# A nanobody on the helical face of a DUF2507 protein

The surface this nanobody covers is helical, with aliphatic and aromatic side chains lying among charged ones. It belongs to the target, a DUF2507 domain-containing protein from Bacillaceae.

Target sequence: MESRDETFGYDLLRNDILKEVFGQEHDSILYWVGKALARKYPLHTIEETIDFFEKANWGTLSLVKEKKQERLFELRGEWMDKKDDRCYQLEAGFLAQQVETWLSSYTAATQTKKKGIIHIQVESDLHDAIEA

Starting nanobody: ELQLVESGGGLVQAGGSLTVSCAASGRTEDIFFMGWSRQAPGKERELVAGIFDGGYIFYADTVKGRFTISRDNAKNTLYLQMNSLKPEDTAMYYCAAAEFLEGGDITPYWGQGTQVTVSG

Here is the predicted structure of the unmutated complex.
């Protein structure tokens, strides 16, 4: 992304400005920021979500596994192959809220970074799933 | 256009209680977060409590169980009830809010702060 000026402003937001707002609890709070953002931008399909990630400069999102209660996403960006200080709790919270809305069931997400790829595991609690 | 005005700070003895409030005026419909930060001399600013528009409430470990945050949406007023106050709670308390802008950008707002001083 060194080749596009637009990403500098977004990197400043993600790596510096939000830390000033949320302080030392920044990473844990960012998950909830993501959930709030998803309520402002409700999406209806995986394809819409992938498109949103591209528009927001969050990276290239793909759904790798899908089951009733579990979704595994992978997130890739050119900046992730370098020194990358970005906290991906925002994306995790966003996905958790979108899936929660789709399933009408409590949903939580965790994220881990391995070798320049962000893995986002989204798990839903289907307590109210009824076999009537 | 969004303005935040804190009130309720003051001097209180250790073990005592105090409520600070933050009145929000102007456009409030895009606020997704309201909270309280504090800063003591020589220390970094610390977010102590916050409320998200989905109902999630955050507390810093240092105040959990002693502080209670609440919001009166009809009055657009945020409260922080502080119980069992310690000298370490002495700080300038700032009301904070954040709203989303187009494209997912975030604009923070800060009040001017209200001083809370806890004497031993």
């Amino acid at each position: 992304m060194e080749s596009r000026d637009e990403t500098f402003g977004y990197d400043l937001l993600r790596n510096d400005i939000l830390k000033e707002v949320f302080g030392q609890e920044h990473d844990s709070i960012l998950y909830w920021v993501g959930k709030a953002l998803a309520r402002k931008y409700p999406l209806h399909t995986i394809e819409e979500t992938i498109d949103f990630f591209e528009k927001a400069n969050w990276g290239t999102l793909s759904l790798v596994k899908e089951k009733k209660q579990e979704r595994l996403f992978e997130l890739r960006g050119e900046w992730m192959d370098k020194k990358d200080d970005r906290c991906y709790q925002l994306e995790a919270g966003f996905l958790a809220q979108q899936v929660e809305t789709w399933l009408s069931s409590y949903t939580a997400a965790t994220q881990t970074k391995k070798k320049g790829i962000i893995h986002i595991q989204v798990e839903s609690d289907l307590h109210d799933a009824i076999e009537a | 256009e969004l303005q935040l005005v804190e009130s309720g700070g003051g001097l209180v003895q250790a073990g005592g209680s105090l409520t600070v409030s933050c009145a929000a005026s102007g456009r409030t419909e895009d606020i997704f977060f309201m909270g309280w930060s504090r800063q003591a001399p020589g220390k970094e600013r610390e977010l102590v409590a916050g409320i998200f528009d989905g109902g999630y409430i955050f507390y810093a470990d240092t105040v959990k169980g002693r502080f209670t945050i609440s919001r009166d949406n009809a009055k657009n007023t945020l409260y922080l009830q502080m119980n069992s106050l310690k000298p370490e709670d002495t700080a300038m308390y700032y009301c904070a809010a954040a709203e989303f802008l187009e494209g997912g950008d975030i604009t923070p707002y800060w009040g001017q702060g209200t001083q809370v001083t806890v004497s031993g």

Every structure here is modelled, and every verdict on binding is a prediction drawn from those models rather than a measurement. Numbering runs sequentially along each chain and follows no antibody scheme. All changes are in the binder, each made on the best design so far.

## CDR1 and CDR3 around target Lys40

Trial 1 combines p.Phe32Val in CDR1 with p.Phe100Ser in CDR3. Binder Phe32 rests against target Val33 and Ala36, and binder Phe100 against target Ala36, Leu37 and Lys40. With both changes in place, predicted binding falls. The variant cannot be placed reliably, so its contacts are unknown. Removing both rings probably leaves a nonpolar stretch of helix poorly covered.

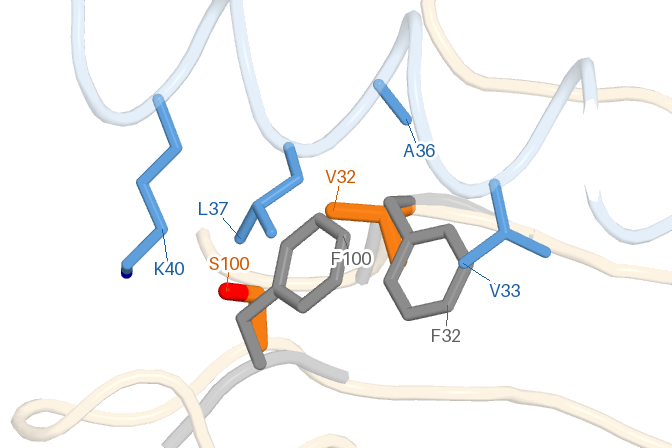
Changes p.Phe32Val and p.Phe100Ser laid onto the earlier pose, with old side chains gray, new ones orange, and target Val33, Ala36, Leu37 and Lys40 blue. Throughout, dashed lines are the polar contacts of just the one model drawn; only those that persist from model to model count as bonds in the text.

Trial 2 makes p.Asp30Tyr in CDR1 and p.Glu102Phe in CDR3. Binder Asp30 forms a salt bridge with target Lys40, while binder Glu102 only grazes target Tyr41. In this variant, modelled recognition of the target is poorer than in the best design so far. No dependable pose emerges. Losing the salt bridge is a plausible cost, though either new ring could also fit badly.

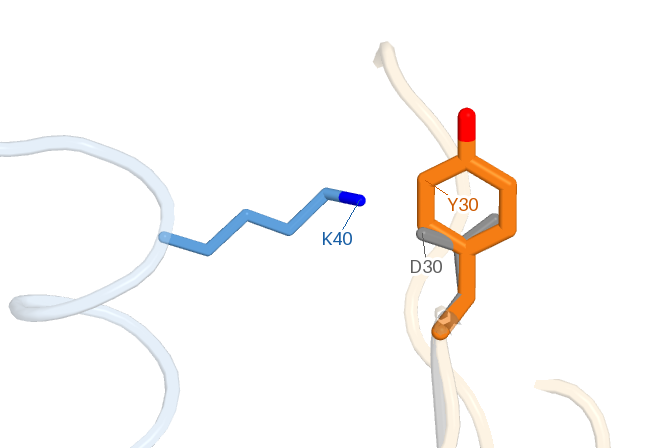
Change p.Asp30Tyr laid onto the earlier pose, beside target Lys40.

## CDR2 along target Glu25, Ile29 and Trp32

Trial 3 puts p.Asp53Pro and p.Phe58Pro into CDR2. Binder Asp53 has no consistent partner, and binder Phe58 lies against target Glu25 and Ile29. In terms of predicted binding, the pair is a step backward. The new pose is uncertain. Proline restricts the backbone and lacks an amide hydrogen, so the pair may distort CDR2 as well as remove a contacting ring.

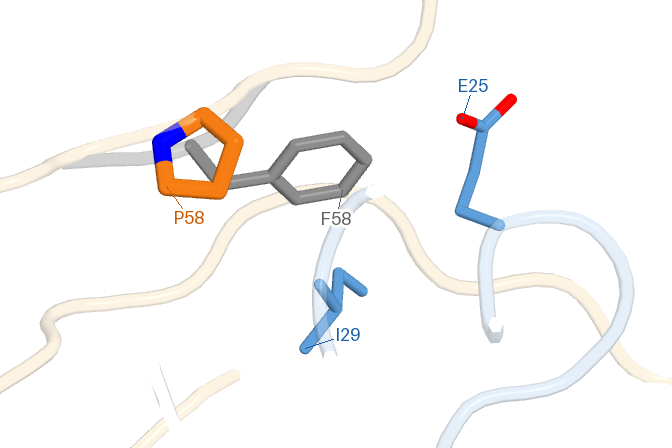
Change p.Phe58Pro laid onto the earlier pose, with target Glu25 and Ile29.

Trial 4 pairs p.Phe32Pro with p.Phe58Trp, replacing the ring on target Val33 and Ala36 and the ring on target Glu25 and Ile29. There is reason to expect that these changes weaken binding. The model settles on no clear arrangement. Proline may bend CDR1, or tryptophan may be too large for its site.

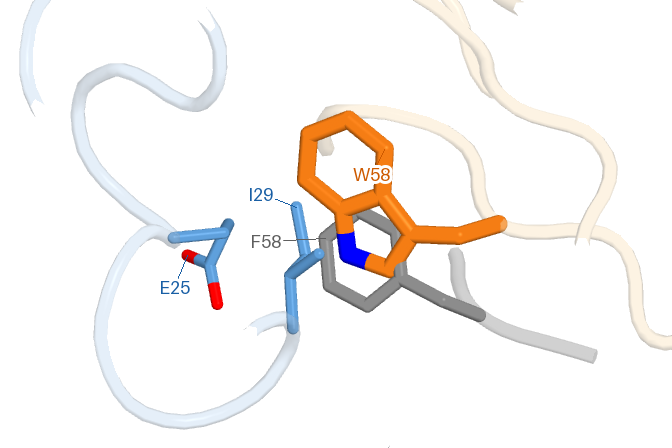
Change p.Phe58Trp beside target Glu25 and Ile29.

Trial 5 makes p.Phe58Lys and p.Phe100Leu. The first ring meets target Glu25 and Ile29, the second target Ala36, Leu37 and Lys40. Given these changes, the model would expect diminished binding. It offers no trustworthy contacts. Lysine could in principle pair with target Glu25, but any such benefit seems too small to offset the lost rings.

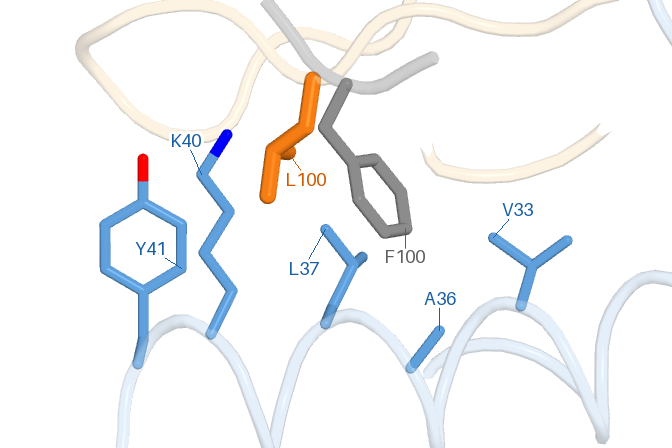
Change p.Phe100Leu among target Val33, Ala36, Leu37, Lys40 and Tyr41.

Trial 6 joins p.Phe58Tyr, at the ring on target Glu25 and Ile29, to p.Glu102Met, at the acid that brushes target Tyr41. Compared with the best design so far, the pair produces looser computed binding. The geometry is unresolved. An added hydroxyl may be costly to bury near target Ile29, but the methionine could equally be responsible.

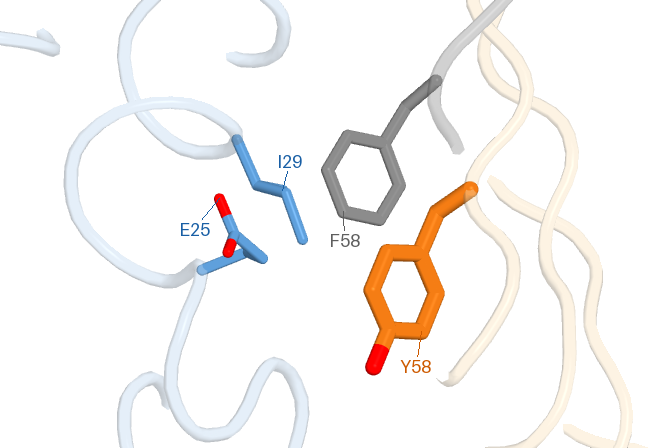
Change p.Phe58Tyr with target Glu25 and Ile29.

Trial 7 is p.Tyr56Phe alone, at a CDR2 residue that leans on target Trp32. With this change in place, predicted binding falls. There is no reliable pose to explain it. Since only the hydroxyl is removed, the position may prefer a side chain with a polar tip.

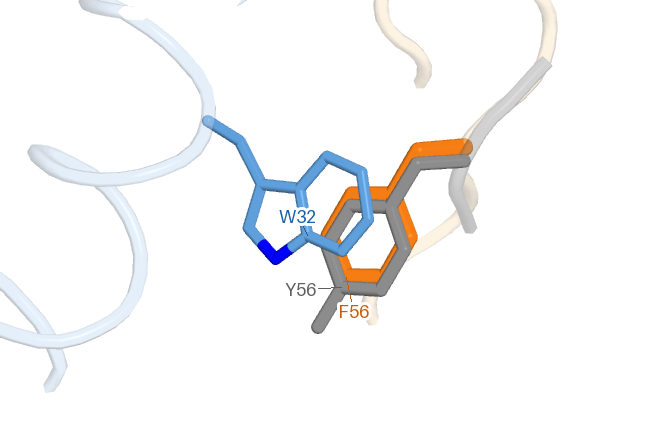
Change p.Tyr56Phe next to target Trp32.

## CDR3 and the neighbouring aromatic contacts

Trial 8 makes p.Ile106Tyr in CDR3, where the isoleucine touches target Leu18. In this variant, predicted recognition is about equal to that of the best design so far, and the change is not kept. The tyrosine's placement is uncertain, so this only weakly suggests that the site tolerates a larger side chain.

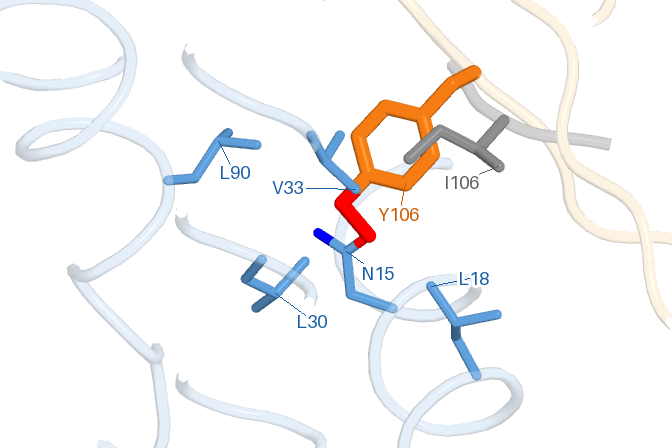
Change p.Ile106Tyr with target Asn15, Leu18, Leu30, Val33 and Leu90.

Trial 9 combines p.Phe58Tyr and p.Phe100Tyr, adding hydroxyls to the ring on target Glu25 and Ile29 and the ring on target Ala36, Leu37 and Lys40. In terms of modelled binding, this is a step backward, and the starting design remains the best so far. No firm contacts can be read. At least one site may prefer a wholly nonpolar ring.

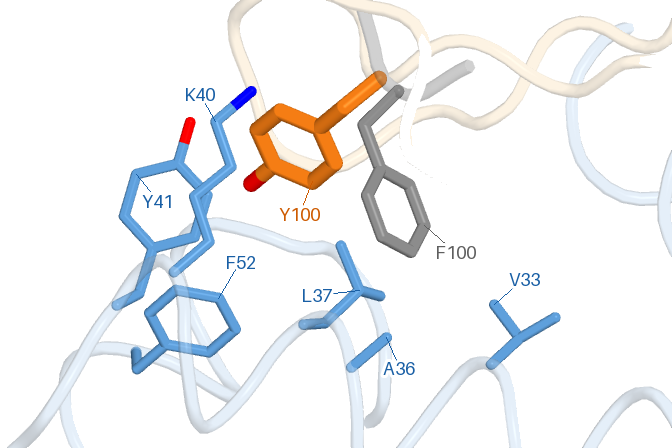
Change p.Phe100Tyr with target Val33, Ala36, Leu37, Lys40, Tyr41 and Phe52.

Trial 10 makes p.Leu101Val and p.Gly103Tyr in CDR3. Binder Leu101 scarcely reaches target Tyr41, while binder Gly103 makes a backbone hydrogen bond to it. There is reason to expect that the pair makes binding far stronger, and both changes are carried forward.

The backbone hydrogen bond to target Tyr41 now comes from binder Val101, and binder Tyr103 settles against target Phe52, Lys55 and Ala56. Elsewhere, binder Phe32 leaves target Ala36, and the binder's own Phe52 leaves target Trp32. The beta-branched valine may steady the loop, and the tyrosine covers more surface, but this trial cannot divide the credit.

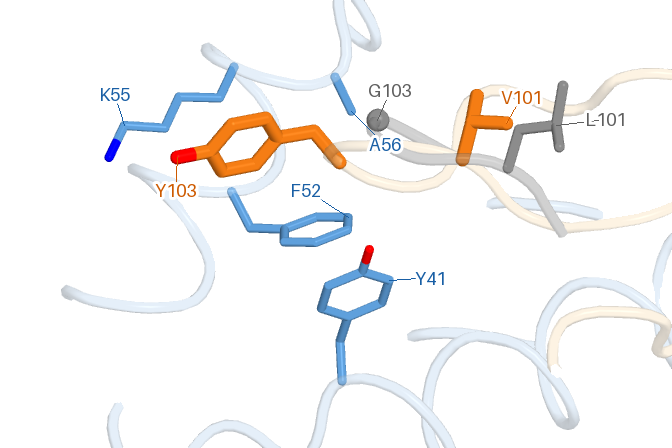
Changes p.Gly103Tyr and p.Leu101Val with target Tyr41, Phe52, Lys55 and Ala56.

Trial 11 is p.Phe33Gln in CDR1, replacing a ring that sits against target Phe22. Given this change, the model would expect greatly diminished binding. The variant has no convincing pose. Here the loss belongs to a single change, and polar glutamine is probably a poor substitute for a ring on this hydrophobic patch.

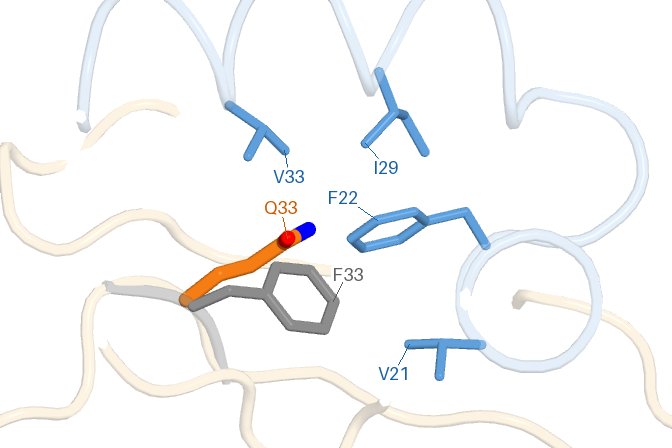
Change p.Phe33Gln laid onto the earlier pose, among target Val21, Phe22, Ile29 and Val33.

Trial 12 makes p.Gly104Leu in CDR3, where the glycine only skims target Leu37, Tyr41 and Phe52. Compared with the best design so far, it produces roughly equivalent predicted binding and is not kept. The leucine contacts target Leu37 and Ala56, and binder Phe32 and Phe52 regain target Ala36 and Trp32, respectively. However, binder Phe100 loses a contact with target Val33, and binder Val101 loses its hydrogen bond. The gains and losses may simply cancel.

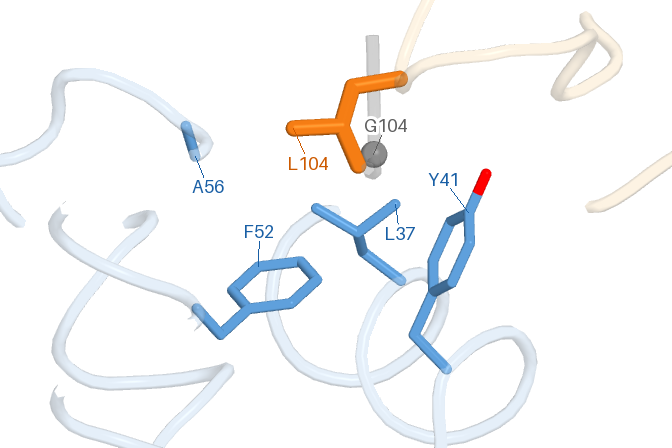
Change p.Gly104Leu with target Leu37, Tyr41, Phe52 and Ala56.

## The loops facing target Trp32 through Tyr41

Trial 13 combines p.Ile31Val in CDR1 with p.Tyr56Glu in CDR2. Binder Ile31 makes no lasting contact, and binder Tyr56 rests on target Trp32. With these changes in place, predicted binding rises, and both are carried forward.

Binder Glu56 still touches target Trp32 and adds a salt bridge to target Arg39, which now also pairs with binder Asp53. Binder Phe32 recovers target Ala36, and binder Phe52 recovers target Trp32. Glutamate plausibly suits the site because its methylenes can lie against the indole while its carboxylate reaches the arginine. Binder Val31 has no steady partner, though an indirect contribution remains possible.

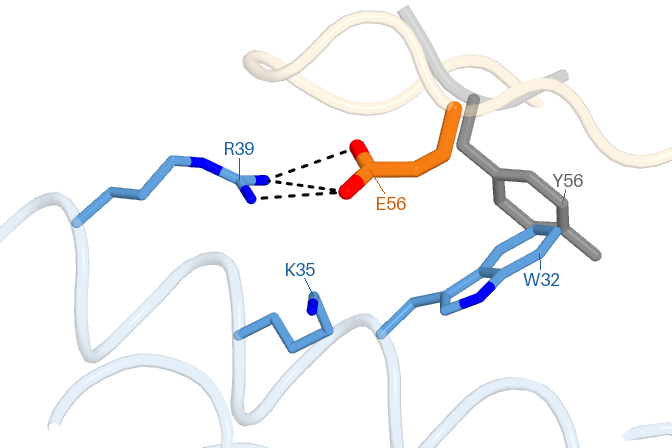
Change p.Tyr56Glu with target Trp32, Lys35 and Arg39.

Trial 14 makes p.Asp53Glu and p.Phe100Leu. Binder Asp53 pairs with target Arg39, and binder Phe100 covers target Val33, Ala36, Leu37 and Lys40. In this variant, computed recognition is far poorer than in the best design so far. Its contacts cannot be assigned. Charge and hydrophobic character are conserved, which suggests that shape or reach matters at one or both sites.

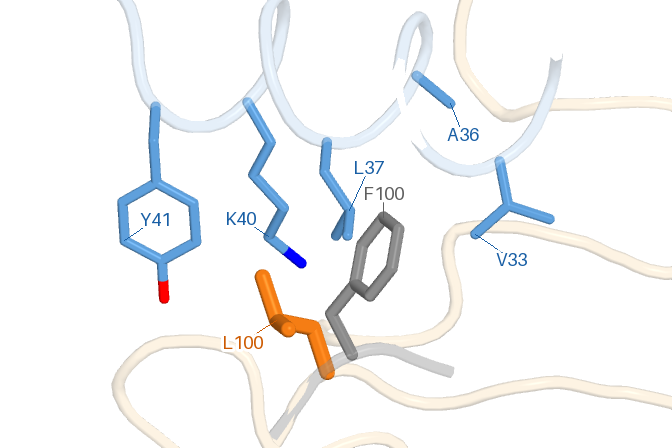
Change p.Phe100Leu beside target Val33, Ala36, Leu37, Lys40 and Tyr41.

Trial 15 pairs p.Asp30Glu with p.Phe52Trp. Binder Asp30 bridges to target Lys40, and binder Phe52, in CDR2, nestles among target Ile29, Trp32 and Val33. In terms of predicted binding, this is a large step backward. No credible pose results. The bigger ring may crowd the helix, or the longer acid may meet the lysine less well.

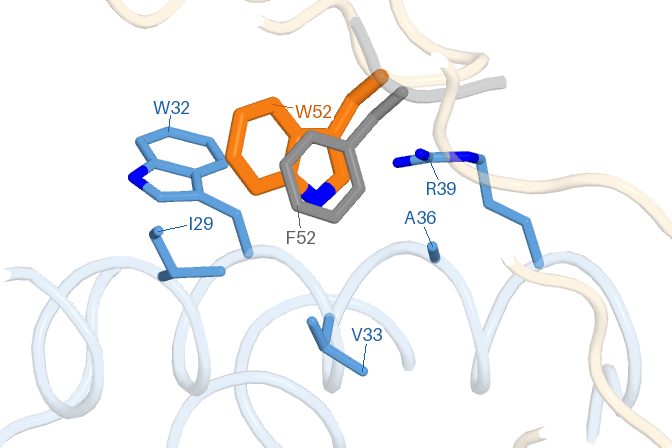
Change p.Phe52Trp with target Ile29, Trp32, Val33, Ala36 and Arg39.

Trial 16 makes p.Glu56Tyr and p.Phe100Asp. The glutamate engages target Trp32 and Arg39, and the phenylalanine spans target Val33, Ala36, Leu37 and Lys40. There is reason to expect that the pair makes binding much weaker. The binder's position is again in doubt. Tyrosine cannot keep the salt bridge, and aspartate probably brings a charge onto mostly nonpolar surface, despite the nearby lysine.

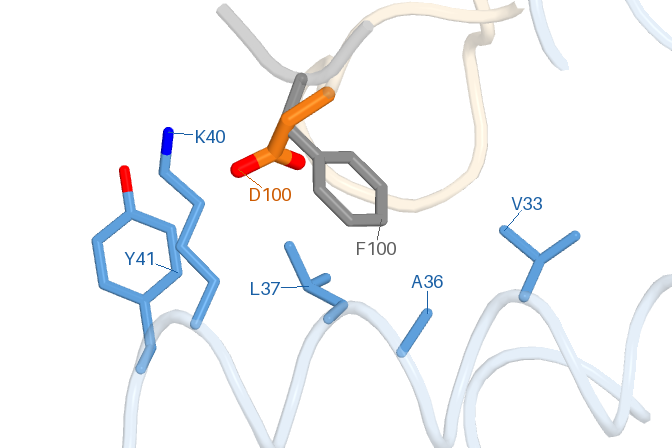
Change p.Phe100Asp laid onto the earlier pose, with target Val33, Ala36, Leu37, Lys40 and Tyr41.

Trial 17 is p.Tyr103Gly alone. In the best design so far, this tyrosine lies against target Phe52, Lys55 and Ala56 and makes a backbone hydrogen bond to target Tyr41. Given this change, the model would expect improved binding, and it is kept.

Binder Gly103 holds no steady contact, while binder Phe58 gains one with target Trp32. The local contacts do not explain the improvement, though a more flexible loop may let the rest of the binder sit better. The tyrosine is evidently unnecessary in this background, which points toward Val101 as the useful change in trial 10 without proving it.

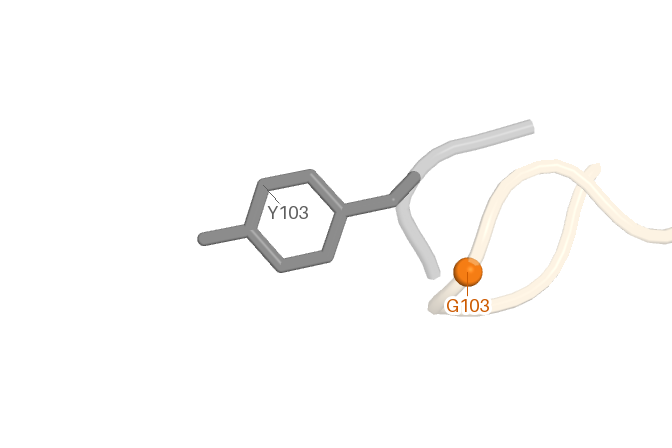
Change p.Tyr103Gly, with the old binder laid onto the new pose and no target residue near enough to draw.

## The whole interface

The best design overall comes from trial 17 and differs from the start by p.Ile31Val, p.Tyr56Glu and p.Leu101Val. It is predicted to bind far better than the start, with moderate confidence in the modelled interface.

Final nanobody: ELQLVESGGGLVQAGGSLTVSCAASGRTEDVFFMGWSRQAPGKERELVAGIFDGGEIFYADTVKGRFTISRDNAKNTLYLQMNSLKPEDTAMYYCAAAEFVEGGDITPYWGQGTQVTVSG

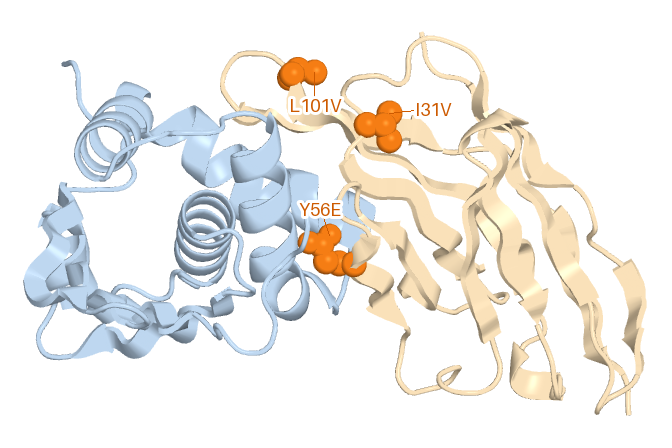
The whole final complex, with the target pale blue, the binder pale orange, and side chains that differ from the start as orange spheres.

The predictions favor a nonpolar, aromatic centre. Binder Phe33 covers target Val21 and Phe22, and binder Phe52 meets target Phe22, Ile29, Trp32 and Val33. Binder Phe58, Phe32 and Phe100 spread along the target from Glu25 to Lys40. Among these rings, only Phe33 is tested alone, so the case for the others rests on paired changes. Binder Ile106 and Pro108, with framework Leu47 and Trp110, add hydrophobic cover between target Leu13 and Phe22.

Beside that centre, the predictions favor acids facing the target's basic residues: binder Asp30 for Lys40, and binder Asp53 and Glu56 for Arg39. In CDR3, they favor Val101 together with Gly103, even though a tyrosine at 103 touches more of the target.

The variants they disfavor make the central rings smaller, larger or more polar, put proline into CDR1 or CDR2, or leave binder position 56 without a polar group. Even conservative swaps fare poorly in pairs, so the predictions favor keeping phenylalanine on the nonpolar helical surface and keeping the neighbouring acids at their present lengths.